# Designing a minibinder against the ribonucleotide reductase large subunit

A phenylalanine in a loop just past the end of a helix is the landmark of this site on the large subunit of a eukaryotic ribonucleoside-diphosphate reductase. Nearby lie a beta strand with a free edge and a helical face bearing aliphatic side chains and asparagines. All structures and binding outcomes here come from computation, and none from experiment.

Target sequence: MIYKDSCNRLSNQQNLGTIKSSNLCGEIIEFCDKGEIAVCNLASICLSKFIINTYEDKKNILKFDFDKLRKIVKILTKNLNNCIDNTFYPVPECKTSNLKHRPIGIGVQGLADLFVKLRLPFESSEARTLNYKIFENIYFAALDASSELAKELGPYESYQGSPLSKGIFHFELCKHTPENMTEWEILRKKILKYGVRNSLMVAPMPTANRKSIFS

Starting 72-residue minibinder: DDDDDLPGISVTFRQFYSDGDRRYEVEIDISVDEDGNVHIEISISSPDILPQALVFLEQLPDFIEYLEELNQ

This is the structural model for those sequences.
Amino acid sequence: MIYKDSCNRLSNQQNLGTIKSSNLCGEIIEFCDKGEIAVCNLASICLSKFIINTYEDKKNILKFDFDKLRKIVKILTKNLNNCIDNTFYPVPECKTSNLKHRPIGIGVQGLADLFVKLRLPFESSEARTLNYKIFENIYFAALDASSELAKELGPYESYQGSPLSKGIFHFELCKHTPENMTEWEILRKKILKYGVRNSLMVAPMPTANRKSIFS
Amino acid sequence: DDDDDLPGISVTFRQFYSDGDRRYEVEIDISVDEDGNVHIEISISSPDILPQALVFLEQLPDFIEYLEELNQ
Repeated sequence: MIYKDSCNRLSNQQNLGTIKSSNLCGEIIEFCDKGEIAVCNLASICLSKFIINTYEDKKNILKFDFDKLRKIVKILTKNLNNCIDNTFYPVPECKTSNLKHRPIGIGVQGLADLFVKLRLPFESSEARTLNYKIFENIYFAALDASSELAKELGPYESYQGSPLSKGIFHFELCKHTPENMTEWEILRKKILKYGVRNSLMVAPMPTANRKSIFS
Repeated sequence: DDDDDLPGISVTFRQFYSDGDRRYEVEIDISVDEDGNVHIEISISSPDILPQALVFLEQLPDFIEYLEELNQ
């Protein structure tokens, strides 16, 4: 994902040609070409507010609230799409790119603080599993909300030929399979039927602890 | 009940692009504190994009409503 040749092969924008330029905010890599200047449309969620004390099996259990994460990601997906549609574009090439490809990037902050609060050692297998599950849930919820928007408004203009238009998820391009594919197969059918509203969904997860160590 | 419902979200929106010579960035930080108060910070990279920030600011009340619904 950080290597240029791998970024092209693993990108949902691969149908647009070789990704040659970085109009990058540091979180996502986007297609740029003549007459188009890519825009980063980002939302970042602070993870420390997703720790909950829940009463399951008559016990107090401290865990990460994935249901809340999915809910906020769907709201952020809608809000980022509203920003694409309603912002003022002082540079016409940005308007052309943003309305054509509708890229969004939903990411996170505070991952190391989350690990501290959950008492997970940094770089433990438990921390890596949690990190993966957070990314997986963000991607699922963003895709689901983006497909709901496409059901109402149509897929983004440059959708045809993309991996998602062929029912191919990012993790499949990475040759990885989620532990539970049941809901992903349902989502795949939804996307094949309605498309998605956005060409990109998630900002890359930061590796654990860089900024959060110093918070 | 409100004491048991922590404010759910601290979120940063960023919109960023560069035309090679200039950098255009809007950043909006929204947080809900433990008392339910909303805090909003807005940063722009230059005065040139103030109209872009103002258009986004006009959409902000709808976003805050969505955040509040999330906490209910």

In the starting model, the binder's first strand pairs with the target's strand through backbone hydrogen bonds from binder positions 10, 12, 14 and 16 to target Cys46, Ser44, Leu42 and Cys40. The binder's two helices lie against the target's helical face and reach the landmark, Phe88. Every change below is made in the binder and judged against the best design so far.

## Round 1: Glu69Asp

Glu69Asp has no expected effect on affinity. This position in the binder's second helix makes no lasting contact with the target as either residue, so shortening the side chain while keeping its charge leaves the interface alone. The change is not kept.

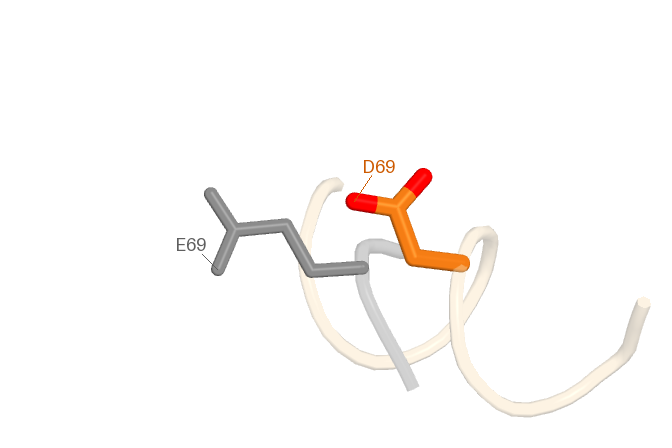
Glu69Asp, with no target residue near enough to draw; close-ups show the old side chain in gray, the new one in orange and target residues in blue. In every panel, a dashed line is a polar contact in that particular model; the discussion ignores those that don't recur across predictions.

## Round 2: Leu6Asp

With Leu6Asp, predicted binding stays put. Leucine, in the loop before the binder's first strand, has no persistent partner, and aspartate only grazes target Lys49. The charges are complementary, but so marginal an encounter probably offers little. Leu6 stays.

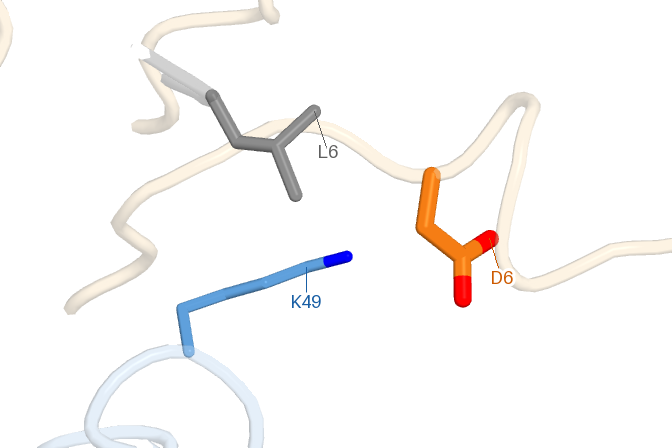
Leu6Asp beside target Lys49, with the old binder overlaid on the new pose.

## Round 3: Phe16Tyr

Following Phe16Tyr, the modelled complex is about equally stable. In the binder's first strand, phenylalanine rests against target Leu24, Cys25 and Cys40. Tyrosine loses Leu24 but keeps the cysteines and the backbone hydrogen bond to Cys40. Its hydroxyl finds no new partner, and the change is set aside.

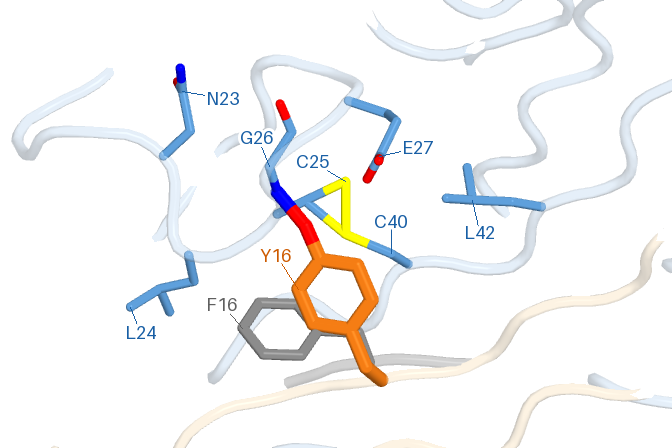
Phe16Tyr among target Leu24, Cys25, Cys40 and their neighbours.

## Round 4: Val11Ile/Leu70Lys

Val11Ile/Leu70Lys is predicted to leave the binder sticking much as before. On the first strand, the larger isoleucine keeps valine's contact with target Leu76 and also reaches Ile45. On the second helix, lysine gives up leucine's contact with target Ile72, while elsewhere binder Gln52 settles against target Phe88. A gain may offset a loss, or neither change may matter much. Neither is kept.

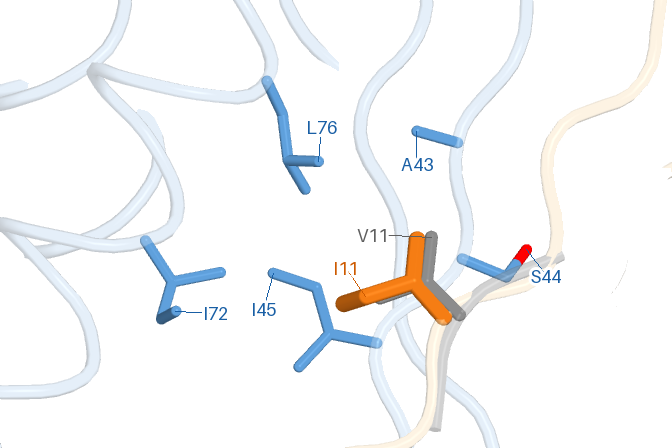
Val11Ile near target Ala43, Ile45, Ile72 and Leu76.

## Round 5: Tyr66Leu

Tyr66Leu brings no departure in computed affinity from the best design so far. Both residues lean from the binder's second helix onto target Ile75, which suggests that an aliphatic side chain covers this hydrophobic spot as well as a ring does. Tyr66 remains.

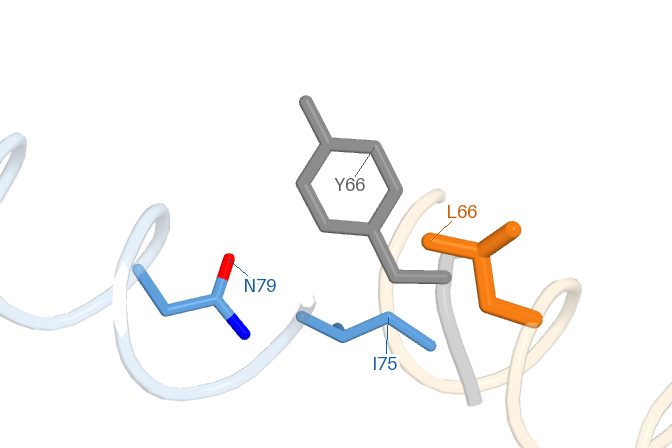
Tyr66Leu next to target Ile75 and Asn79.

## Round 6: Arg14Lys

No effect on affinity is expected from Arg14Lys. Lysine reproduces what arginine does on the first strand: a salt bridge to target Glu27, plus side-chain contact and a backbone hydrogen bond with target Leu42. Both have a long aliphatic stem and a positive tip, and either appears to serve. Arg14 is retained.

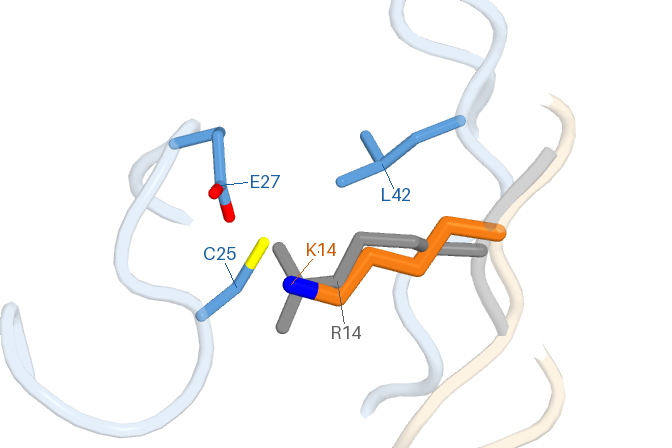
Arg14Lys with target Cys25, Glu27 and Leu42.

## Round 7: Pro51Trp/Gln52Phe

If you make Pro51Trp/Gln52Phe, modelled binding holds level. In the binder's first helix, tryptophan takes over proline's contact with target Phe88. Gln52 only skims the loop around that residue, whereas phenylalanine lies against target Cys83 and makes a backbone hydrogen bond with Thr87.

Binder Phe56 shifts from target Cys83 to Asn79, and binder Asp48 and Gln59 meet target Pro90 and Asn82, respectively. The added aromatic bulk seems to rearrange the interface without improving it, and the pair is dropped.

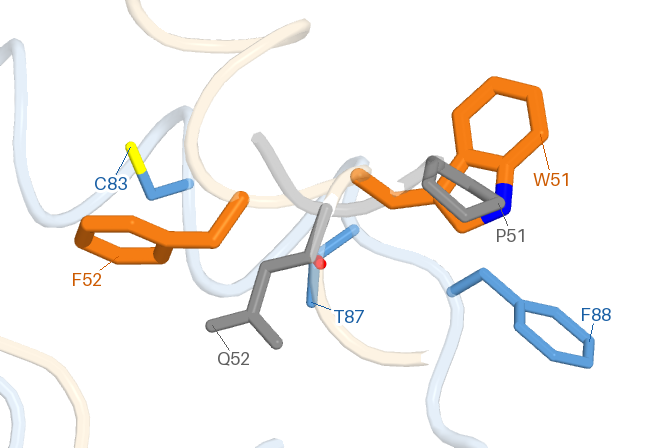
Pro51Trp and Gln52Phe near target Cys83, Thr87 and Phe88, with the old binder overlaid on the new pose.

## Round 8: Gly8Ala

After Gly8Ala, the complex is predicted to be just as stable. This binder loop position brushes target Lys49 with or without the methyl group. Elsewhere, binder Tyr66 gains target Lys71 and binder Arg14 loses its salt bridge to target Glu27, hinting that the bridge is not decisive. Gly8 stays.

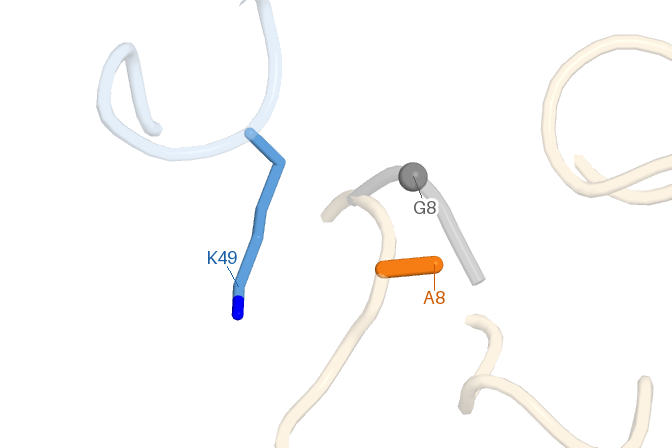
Gly8Ala beside target Lys49, with the old binder overlaid on the new pose.

## Round 9: Pro7Asp/Phe56Lys

Put simply, Pro7Asp/Phe56Lys is predicted to make the binder stick far less tightly. Loop position 7 stays at the fringe of target Lys49 as either residue. In the first helix, Phe56 covers target Cys83, but lysine holds no contact, and binder Pro51 also leaves target Phe88.

Replacing a hydrophobic ring with a charge is the likelier cause, since it could loosen that helix from the target, though neither change is tested alone. Both are discarded.

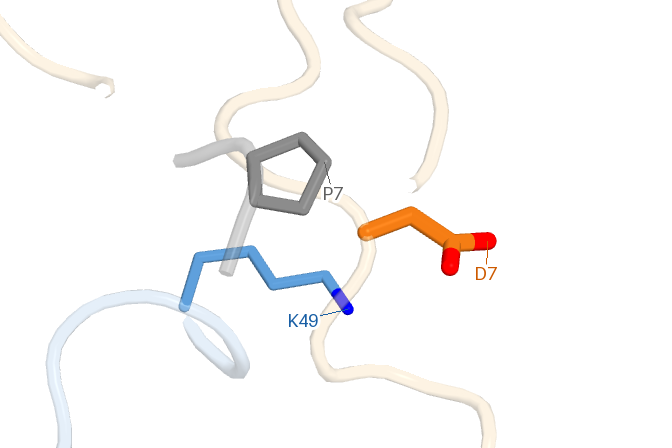
Pro7Asp beside target Lys49, with the old binder overlaid on the new pose.

## Round 10: Leu6Val

Leu6Val leaves computed affinity in line with the best design so far. Valine, like leucine, stays clear of the target. Binder Tyr24 picks up target Pro90 and binder Gln59 picks up target Asn82, to no evident benefit. Position 6 seems indifferent to the residues tried, and leucine remains.

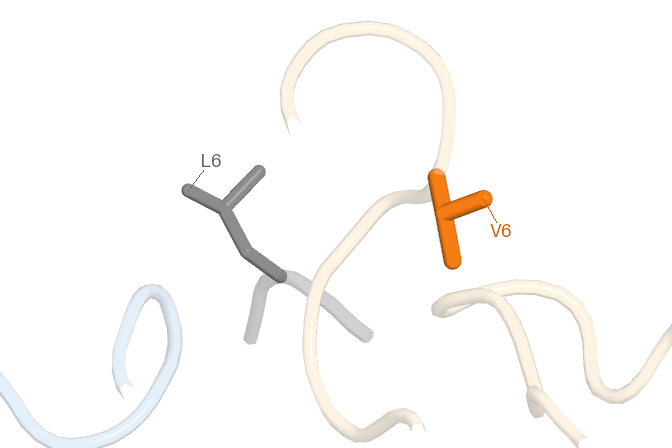
Leu6Val, with the old binder overlaid on the new pose and no target residue near enough to draw.

## Round 11: Thr12His/Val55Tyr

The predicted effect of Thr12His/Val55Tyr on affinity is detrimental. Histidine preserves the first strand's backbone hydrogen bond to target Ser44. In the first helix, tyrosine keeps valine's contacts with target Asn86 and Thr87, reaches Phe88 and hydrogen bonds to the Asn86 backbone. Binder Phe13 loses target Asn79.

These contacts do not readily explain the decline. Tyrosine may be too bulky, or histidine may suit the strand less well than beta-branched threonine. Neither is carried forward.

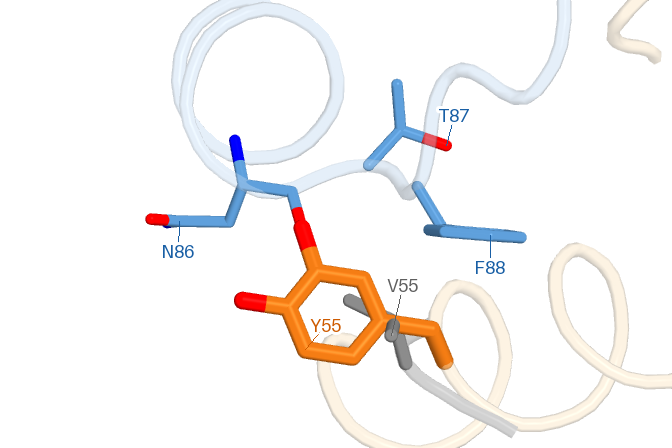
Val55Tyr against target Asn86, Thr87 and Phe88.

## Round 12: Phe13Asn/Gln59Arg

With Phe13Asn/Gln59Arg, predicted binding goes down sharply. Phe13 projects from the first strand into a largely hydrophobic patch of target Ala43, Leu76, Asn79 and Leu80. The binder now adopts a different pose, with Asn13 hydrogen bonding to target Asn41 and Thr87. In the first helix, arginine bonds to the target's Asn86 backbone, where Gln59 has no stable partner.

The new polar contacts probably cannot replace a buried ring, although arginine may share the blame. The pair is rejected.

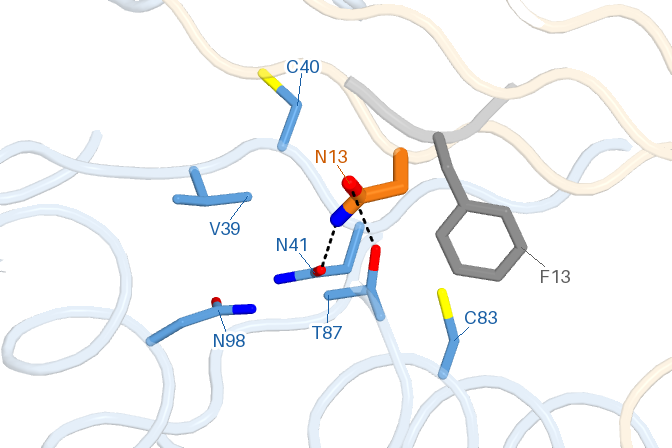
Phe13Asn near target Asn41, Cys83 and Thr87, with the old binder overlaid on the new pose.

## Round 13: Gly8Asp

Following Gly8Asp, the computed complex is no more or less stable. Aspartate turns glycine's glancing contact with target Lys49 into a salt bridge. Binder Leu6 adds a backbone hydrogen bond with that lysine, and binder Gln59 meets target Asn82. An ion pair on a probably flexible, exposed loop may barely repay the water it displaces. Glycine is kept.

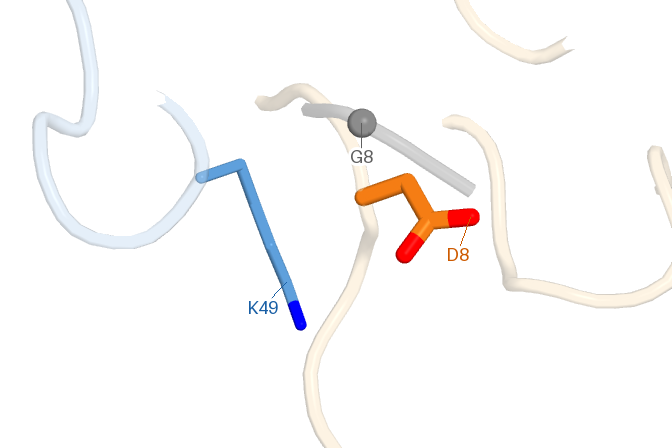
Gly8Asp beside target Lys49, with the old binder overlaid on the new pose.

## Round 14: Tyr17Gly

Tyr17Gly is expected to make the binder stick far less tightly. Near the end of the first strand, tyrosine nestles among target Val39, Pro90, Val91 and Cys94, whereas glycine only brushes Ala38 and Cys94. Binder Tyr24 gains target Pro90 and Cys94, and binder Asp19 gains target Ile37, but binder Pro51 loses target Phe88.

This single change shows the importance of position 17, probably because the ring fills a hydrophobic pocket and because glycine makes a strand floppier. Tyr17 stays.

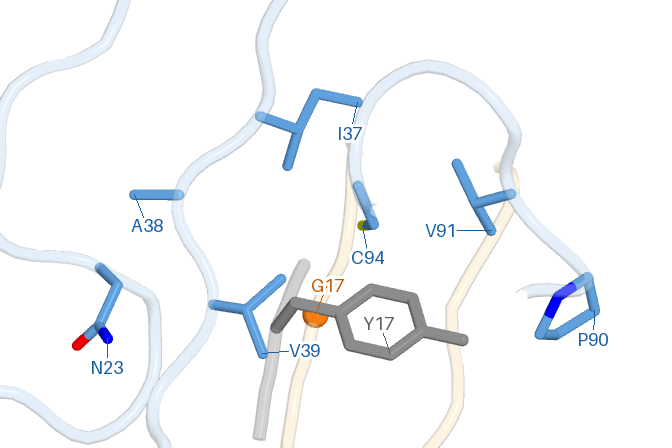
Tyr17Gly among target Val39, Pro90, Val91 and Cys94.

## Round 15: Val55Asn

Val55Asn gives a large improvement in predicted affinity over the best design so far. Valine in the first helix sits against target Asn86 and Thr87; asparagine instead hydrogen bonds to the Asn86 backbone and lies against Phe88.

The wider interface adjusts too. Binder Gly8 makes a backbone hydrogen bond with target Lys68, and binder Ile9 and Val11 gain target Phe50 and Ala43. Binder Phe13, Tyr17 and Leu70 lose target Asn79, Val91 and Ile72, respectively.

Tyrosine reaches the same backbone and ring in round 11, where the paired changes fare worse, so those contacts alone may not be the explanation. Plausibly, the compact amide satisfies the backbone while letting the whole binder seat better. Asn55 is carried forward.

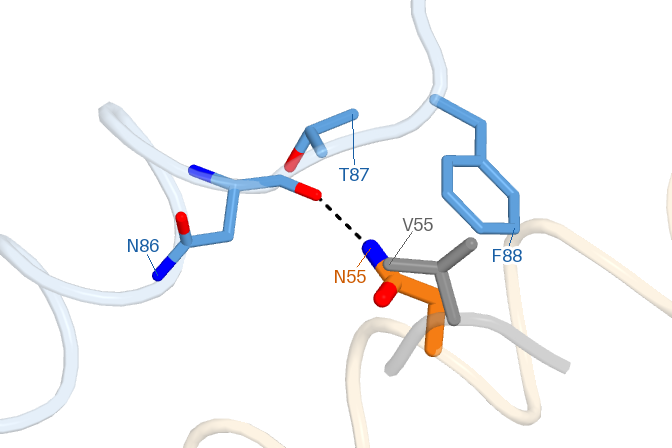
Val55Asn against target Asn86, Thr87 and Phe88.

## Round 16: Ile9Leu/Phe16Ile

The expected effect of Ile9Leu/Phe16Ile on affinity is beneficial. Both positions lie on the first strand. Leu9 keeps target Phe50 and exchanges Lys68 for the more hydrophobic Ile72. Ile16 keeps target Cys25 and the backbone bond to Cys40, while trading side-chain contact with Cys40 for Leu24. Binder Arg23 gains a hydrogen bond to the target's Leu24 backbone, and binder Tyr17 loses target Cys94.

Better aliphatic matching could explain the gain, as could isoleucine's preference for strands, but neither change can be credited separately. Both join Asn55.

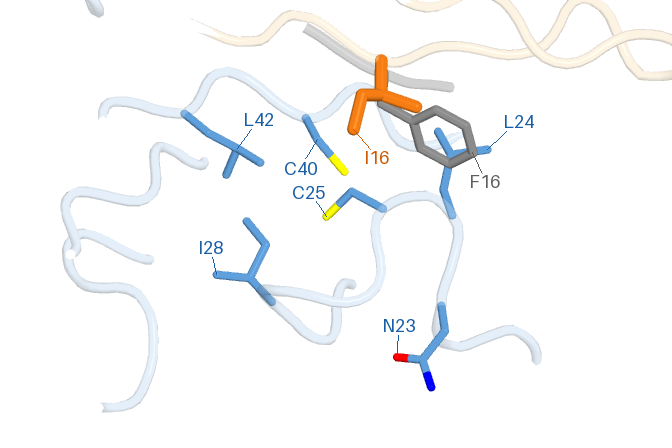
Phe16Ile near target Leu24, Cys25, Cys40 and Leu42.

## Round 17: Pro51Leu

If you make Pro51Leu in this binder, modelled binding falls steeply. Proline now only skims target Phe88, and leucine makes fuller contact. Binder Gln15 and Ile16 gain target Val39 and Cys40, while binder Val11 loses target Ala43.

The contacts do not account for so large a drop. Proline may help set the first helix in this version of the binder, but tryptophan is tolerated in round 7, alongside Gln52Phe and before Asn55, so any need for proline seems to depend on context. Pro51 is retained.

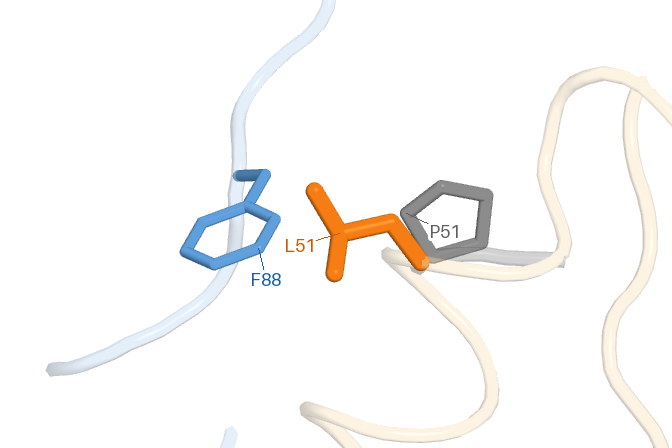
Pro51Leu beside target Phe88.

## The resulting design

The best design overall carries Ile9Leu/Phe16Ile/Val55Asn. It is predicted to bind far better than the start, and its interface is modelled with confidence.

Final sequence: DDDDDLPGLSVTFRQIYSDGDRRYEVEIDISVDEDGNVHIEISISSPDILPQALNFLEQLPDFIEYLEELNQ

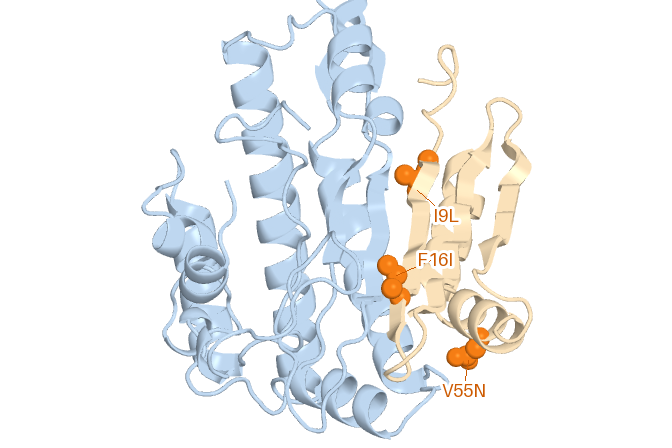
The whole final complex, with the target in pale blue, the binder in pale orange and side chains that differ from the start as orange spheres.

## What this target wants from a binder

The predictions favor a binder strand paired with target Cys40 to Cys46 and lined with hydrophobic side chains: Leu9 against target Phe50 and Ile72, Val11 and Phe13 against Ala43 and Leu76, Ile16 against Leu24 and Cys25, and Tyr17 against Val39 and Pro90. Between them, binder position 14 accepts either arginine or lysine opposite target Glu27, and binder Gln15 hydrogen bonds to target Asn41 and Thr87.

On the binder's helices, the clearest predicted preference is asparagine at 55, facing the target's Asn86 backbone and Phe88. The model also places Phe56 over target Cys83, Phe63 over Leu76 and Tyr66 over Ile75, where leucine also serves. Binder Gln59 hydrogen bonds with target Asn82 and Asn86, and binder Asp62 with Asn79 while pairing with Lys78, though the value of these polar contacts is not isolated.

The predictions argue against removing the side chain at 17 or putting leucine at 51 in this design. Less certainly, because the evidence comes from paired changes, they disfavor a small polar residue at 13, a charge at 56, and histidine at 12 together with tyrosine at 55. Acidic residues in the binder loop facing target Lys49 bring no predicted gain.